# Side-chain swaps in a minibinder against a COX assembly mitochondrial protein

The target is a COX assembly mitochondrial protein from Rhodymeniophycidae, possibly a single domain of it: MSHQTGRDIVSQAELEDLVAARASRDPVPILKHKADAVVMRRLKDVALRGCEGHVRTLAECSEGRLLSVVWHCRAFSKAVDQCMREYGADEHLKDELRRRHGAKYPRAVKGYRESSNIIEEKTEATT

The starting binder is an 82-residue helical design: SNELDRILDILKEIAVAVINTGKEEVLDRKAKEVASYFSSEDSARVERRIKEIVRRGKREGKSASEVLDELEDFALDEMDKQ

The predicted pose of the binder on its target:
């Protein structure tokens, strides 16, 4: 089987729901350190689901190639890396994952902060 | 930590192997492996609780994601007791 463990954890339906919900402006829980680490690991699982098309294309390029995969498929490998980094940089997605974790496991929550979606505008109005 | 990452990796392996692929034989071995990261006083209880969470989740038709969430929450609570 493949390196697609994350795809096995997060379904397409869960991904679509997360993407739709990341526009939320609800407060974001500040999680205990280990709990936030769990959220960041789940973000990787989400990214693998979201990038599965690129992963599949790379796998198709790699099929039947042994020694030349790195060279011949490098553009596809780069596309996977870029897709994964884009998910990893999505602060709105991270905050939604934090909201869901804190709602399910309140004991992991140390406090709340304002959503990053409107930080610049809201901070100026409040300050 | 390196230990936290190892524990979380094993828990994911359990959830995928048992819930998604039905390889329940993995549960006994991997639960013991996770338990080995805890003190001798806690090890048997940790192993038992992991098996319970997974078997209940399978019986109740929970997804691998739901089972993994429960396993992670249990493990973090146990680590906080250290």
């Amino acid at each position: 089987m493949s390196h697609q463990t994350g795809r096995d954890i997060v379904s397409q339906a869960e991904l679509e729901d997360l993407v739709a919900a990341r526009a939320s402006r609800d407060p974001v829980p500040i999680l205990k350190h280990k709990a936030d680490a769990v959220v960041m690991r789940r973000l990787k699982d989400v990214a693998l689901r979201g990038c599965e098309g690129h992963v599949r294309t790379l796998a198709e390029c790699s099929e039947g190639r042994l020694l030349s995969v790195v060279w011949h498929c490098r553009a596809f490998s780069k596309a996977v890396d870029q897709c994964m980094r884009e998910y990893g940089a999505d602060e709105h997605l991270k905050d939604e994952l934090r909201r869901r974790h804190g709602a399910k496991y309140p004991r992991a929550v140390k406090g709340y902060r304002e959503s990053s979606n409107i930080i610049e505008e809201k901070t100026e109005a409040t300050t | 930590s390196n230990e936290l990452d190892r524990i979380l990796d094993i828990l994911k392996e359990i959830a995928v192997a048992v819930i998604n692929t039905g390889k329940e034989e993995v549960l006994d071995r991997k639960a013991k492996e996770v338990a080995s990261y805890f003190s001798s006083e806690d090890s048997a209880r940790v192993e038992r609780r992991i098996k319970e969470i997974v078997r209940r989740g399978k019986r109740e038709g929970k997804s691998a994601s739901e089972v993994l969430d429960e396993l992670e929450d249990f493990a973090l609570d146990e680590m906080d007791k250290q």

The site centres on a largely basic target helix bearing K34, A35, V38, R41, R42 and D45. It extends to an N-terminal loop containing D8 and I9, and to a patch formed by K104, Y105 and R107. The binder meets these surfaces with its helices 1 and 4. All structures and binding effects described here come from prediction, not from laboratory tests.

Each candidate carries one or two swaps and is compared with the template, the best binder so far. Swaps are carried forward only when the candidate improves on it.

## 1. Position 8

Once L to F at position 8 is adopted, the binder is predicted to hold the target more loosely. Both side chains rest against target V38 and R41 from helix 1. The contacts leave the loss unexplained, though a rigid aromatic ring may fit less well than leucine.

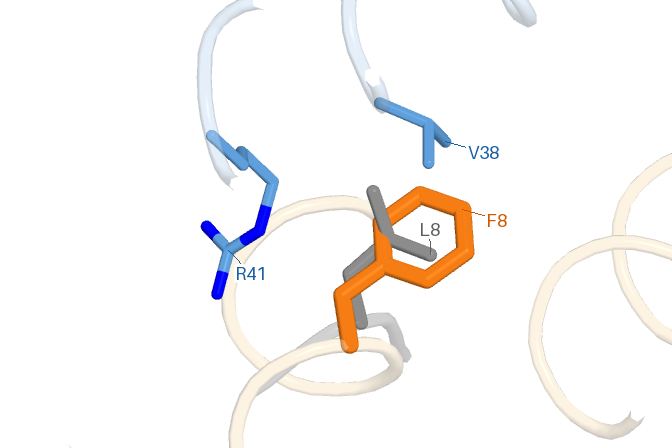
L to F at position 8 beside target V38 and R41, with the old side chain gray, the new one orange and target residues blue. Throughout, dashed lines are the polar contacts of just the one model drawn; the description keeps to bonds found in a majority of the models.

## 2. Position 48

If R to E at position 48 is introduced, the predicted verdict is little change. This helix 3 position makes no lasting target contact with either residue, which probably explains why charge reversal is tolerated.

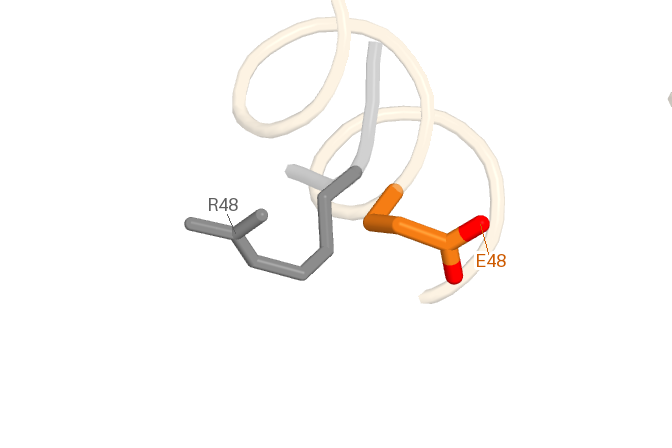
R to E at position 48, with no target residue near enough to draw.

## 3. Positions 13 and 73

Consider E to D at position 13 with D to N at position 73. Predicted affinity is raised, and this candidate becomes the template. Position 13, in helix 1, has no persistent target contact before or after. In helix 4, binder N73 keeps the packing against target Y105 but loses the salt bridge to R107, while binder D69 stops packing on Y105. These losses do not explain the gain, and neither swap can be credited alone.

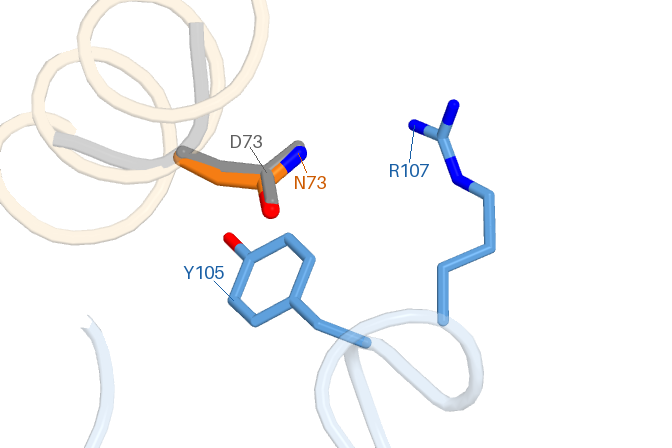
D to N at position 73, with target Y105 and R107.

## 4. Position 70

Introduced into the template, E to K at position 70 produces essentially no net change in modelled binding. Either side chain only grazes target Y105 from helix 4, so charge appears to matter little here.

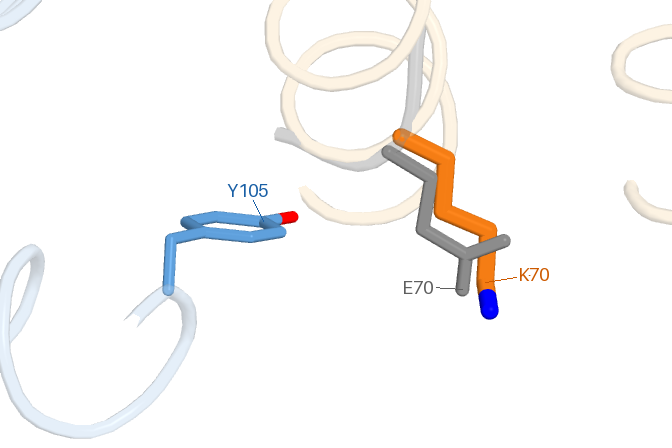
E to K at position 70, with target Y105.

## 5. Position 69

Relative to the template, D to H at position 69 is predicted to bind worse. Binder D69, in helix 4, forms salt bridges with target R42 and K104. Histidine loses both, offering a hydrogen bond to R42 and retaining the backbone hydrogen bond to Y105. Removing negative charge from this basic patch is the likely cost.

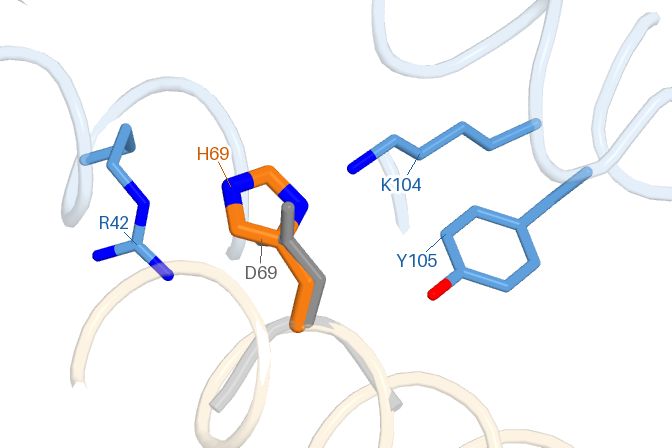
D to H at position 69, with target R42, K104 and Y105.

## 6. Positions 5 and 72

The binder with D to N at position 5 and E to M at position 72 is expected to grip the target far less tightly. In the template, binder D5 pairs with target R41, while binder E72 pairs with R42 and lies against V38. The candidate has no reliably placed complex, so its contacts are unknown. Losing two acids that face arginines is a plausible cause, but their effects cannot be separated.

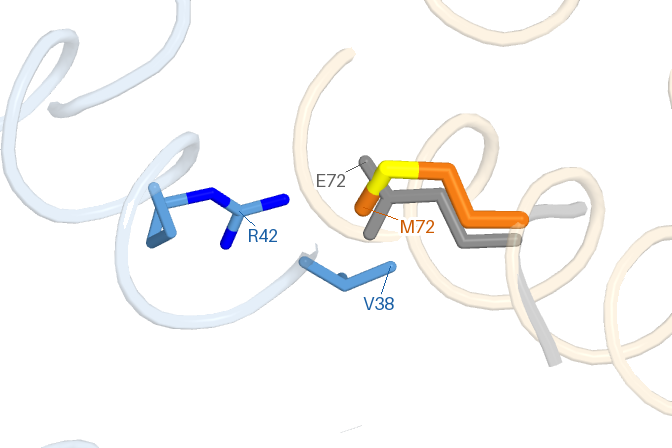
E to M at position 72, with target V38 and R42.

## 7. Position 70

Once E to L at position 70 is made, the binder is predicted to bind much as before. The glancing contact with target Y105 becomes a backbone hydrogen bond, which does not involve the leucine side chain and brings no evident benefit.

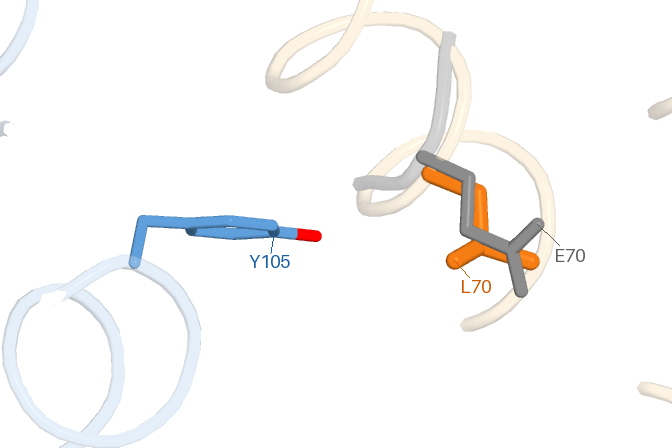
E to L at position 70, with target Y105.

## 8. Position 15

If A to G at position 15 is introduced, the computed result is no appreciable change. Removing this helix 1 methyl group ends a faint contact with target I9, while binder E70 gains a backbone hydrogen bond to target Y105. Alanine seems to contribute little here.

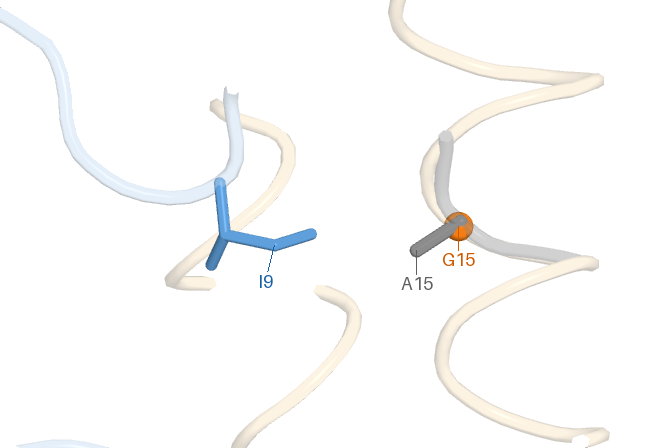
A to G at position 15, with target I9.

## 9. Position 76

Consider L to I at position 76. Predicted affinity rises, and the swap joins the template. Both residues pack against target K34, A35 and V38, but binder D80 now forms a salt bridge with K34. Isoleucine branches closer to the backbone and may seat this end of helix 4 in a way that favors the pairing.

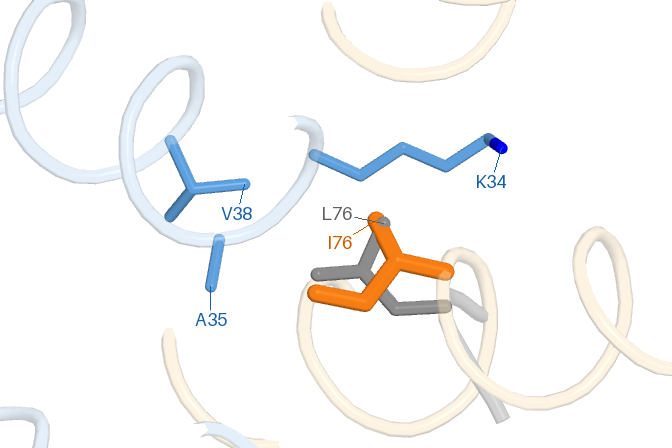
L to I at position 76, with target K34, A35 and V38.

## 10. Position 16

Introduced into the template, V to Y at position 16 produces a predicted loss in binding. Valine, in helix 1, rests on target I9, whereas tyrosine reaches H3 and Q4. Binder N20 loses its hydrogen bond to the backbone of target D8, and binder L68 loses contact with I9. The large ring probably disturbs the seating of the target's N-terminal loop.

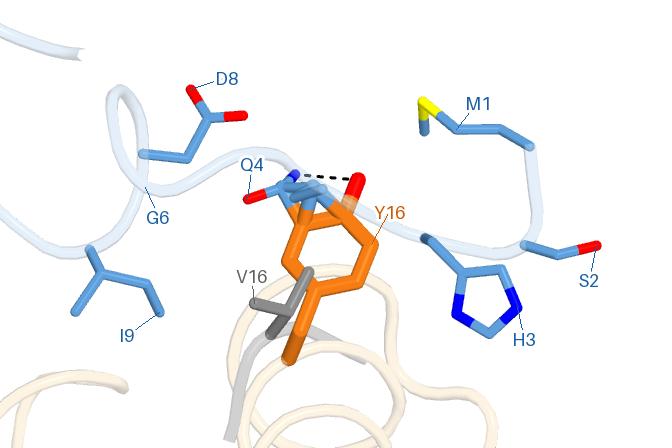
V to Y at position 16, with target residues including H3, Q4, D8 and I9.

## 11. Positions 70 and 79

Relative to the template, E to A at position 70 with M to Q at position 79 probably binds about the same, by prediction. Position 70 still only brushes target Y105. Further along helix 4, glutamine replaces methionine's packing on target K34 with a hydrogen bond, possibly an even exchange.

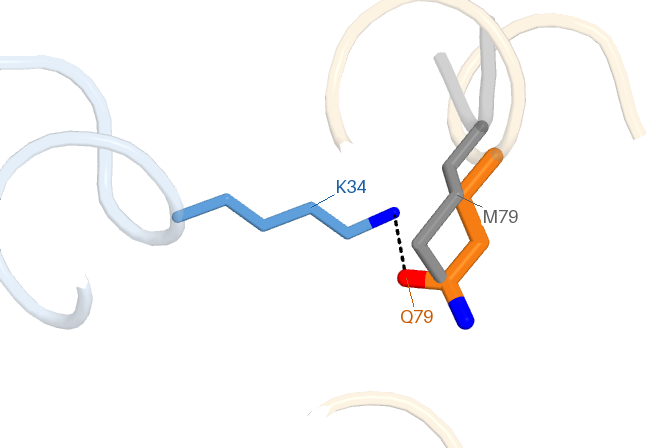
M to Q at position 79, with target K34.

## 12. Position 75

The form with A to V at position 75 is expected to grip the target about as tightly. Although it lies in helix 4, neither residue engages the target consistently, so the added bulk has no partner there.

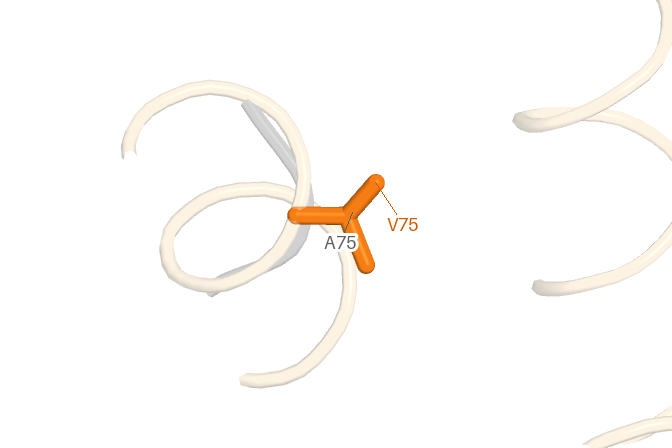
A to V at position 75, with no target residue near enough to draw.

## 13. Position 73

With N to Q at position 73 in place, modelled binding stays much as before. The longer amide keeps the packing on target Y105 and adds a hydrogen bond to H101. That bond may merely replace one with water, leaving little net gain.

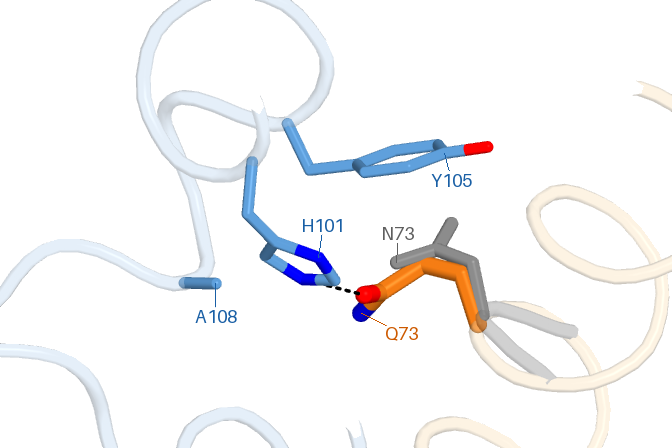
N to Q at position 73, with target H101, Y105 and A108.

## 14. Position 15

If A to V at position 15 is introduced, the predicted verdict is improvement, and the template takes up the swap. Alanine has no stable target contact in this template, and valine only skims target I9. The larger changes lie nearby: binder A64 gains packing on I9, S65 forms a backbone-to-backbone hydrogen bond with it, and L68 packs on target R42, while binder V16 leaves I9. Valine may therefore act indirectly, settling the target loop against the start of helix 4.

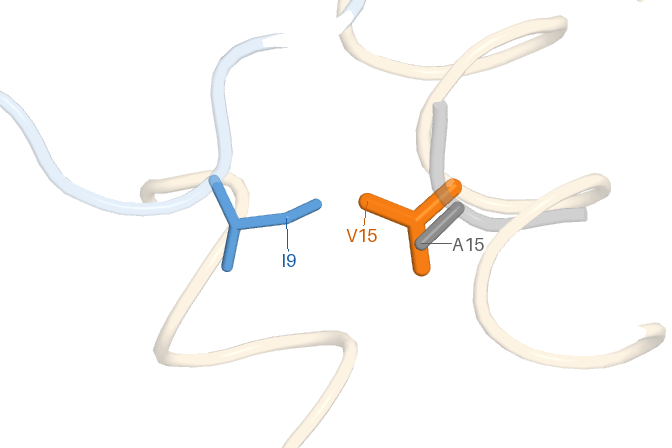
A to V at position 15, with target I9.

## 15. Positions 5 and 72

Consider D to Y at position 5 with E to W at position 72. Predicted affinity is sharply lowered. The swaps remove the acids that pair with target R41 and R42, and the candidate cannot be positioned with confidence. Aromatic bulk may contribute, but lost charge is the feature shared with candidate 6. Again, neither position is tested alone.

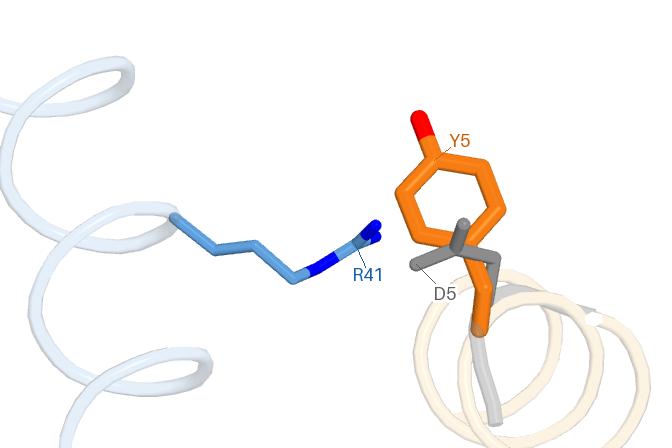
D to Y at position 5 near target R41, with the variant laid onto the earlier design's pose.

## 16. Position 66

Introduced into the template, E to L at position 66 yields no clear change in computed binding. Both residues make only marginal contact with target K104 from helix 4. The glutamate forms no salt bridge, so its charge appears dispensable.

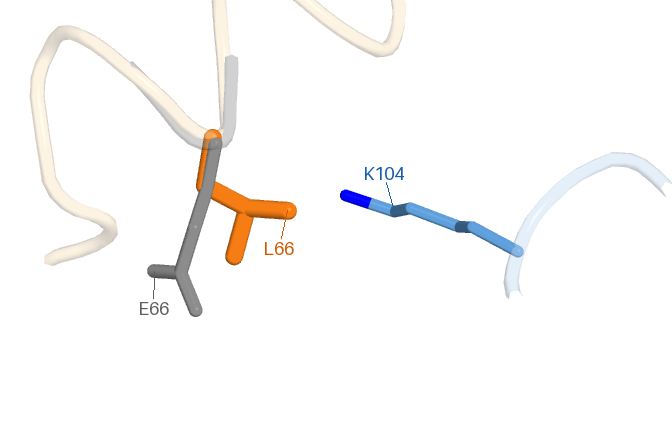
E to L at position 66, with target K104.

## 17. Position 73

Relative to the template, N to D at position 73 is predicted to bind about the same. The restored aspartate packs on target Y105, as asparagine does, without recovering the salt bridge to R107. This template thus shows no preference for the amide, and the source of the gain in candidate 3 remains uncertain.

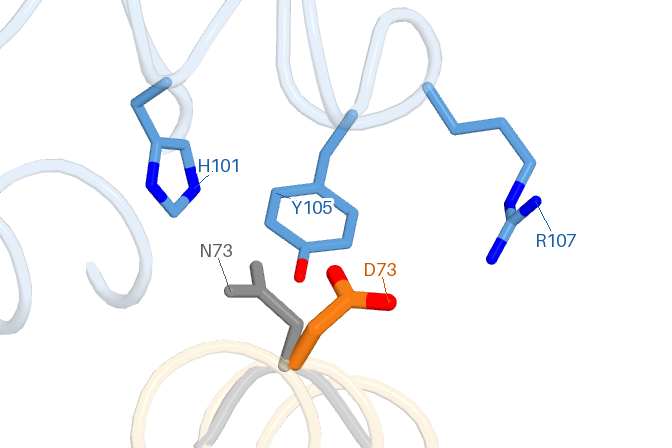
N to D at position 73, with target H101, Y105 and R107.

## 18. Position 69

The form with D to E at position 69 is expected to hold the target about as firmly. Glutamate keeps the salt bridge to target K104 but gives up the one to R42 and the backbone hydrogen bond to Y105. It instead hydrogen-bonds to H101 and packs against H101 and Y105. Taken with the histidine result, this suggests that negative charge matters more than exact length.

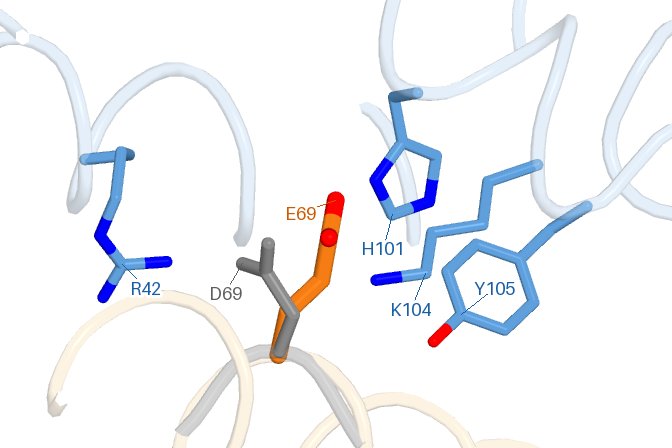
D to E at position 69, with target R42, H101, K104 and Y105.

## 19. Position 70

Once E to P at position 70 is made, predicted binding remains much as before. Proline, like glutamate, sits at the fringe of target Y105. Binder D69 loses its backbone hydrogen bond to Y105, and binder K12 approaches the like-charged target R41. The tolerance is notable because proline often distorts helices.

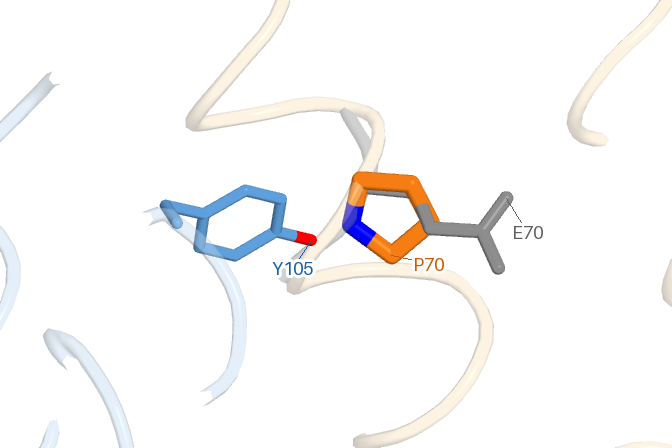
E to P at position 70, with target Y105.

## The final design and the target's preferences

The best design overall is candidate 14: SNELDRILDILKDIVVAVINTGKEEVLDRKAKEVASYFSSEDSARVERRIKEIVRRGKREGKSASEVLDELENFAIDEMDKQ

It carries E to D at position 13, A to V at position 15, D to N at position 73 and L to I at position 76. Its interface is confidently modelled, and it is predicted to bind far better than the starting design.

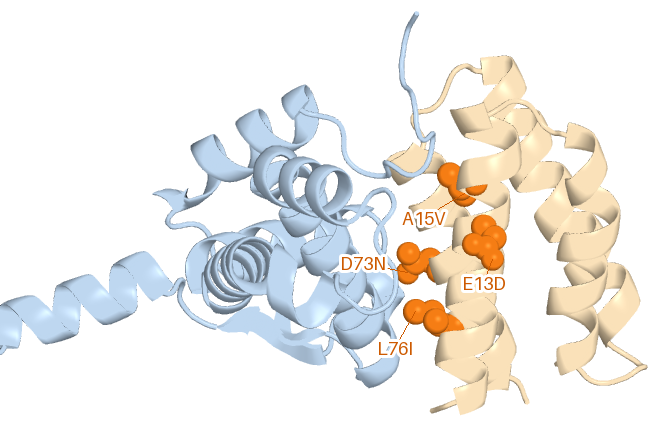
The final complex, with the target pale blue, the binder pale orange and side chains that differ from the start as orange spheres.

The predictions favor acids facing the target's basic residues. Binder D5 and D9 pair with target R41, E72 with R42, D69 with R42 and K104, D77 with R107, and D80 with K34. Binder K12 supplies the opposite charge for target D45. Position 69 accepts either acid, while histidine there is disfavored, and removing the acids at positions 5 and 72 together is the costliest change modelled.

Among nonpolar contacts, the predictions favor aliphatic side chains: binder L8 and I76 against the target helix around V38, and V15 near target I9. Binder A64, S65 and L68 enclose I9, and binder N20 hydrogen-bonds to the backbone of that loop. Binder positions 48, 66, 70, 73 and 75 tolerate the swaps tried, whereas phenylalanine at position 8 and tyrosine at position 16 are best avoided, as both weaken predicted binding.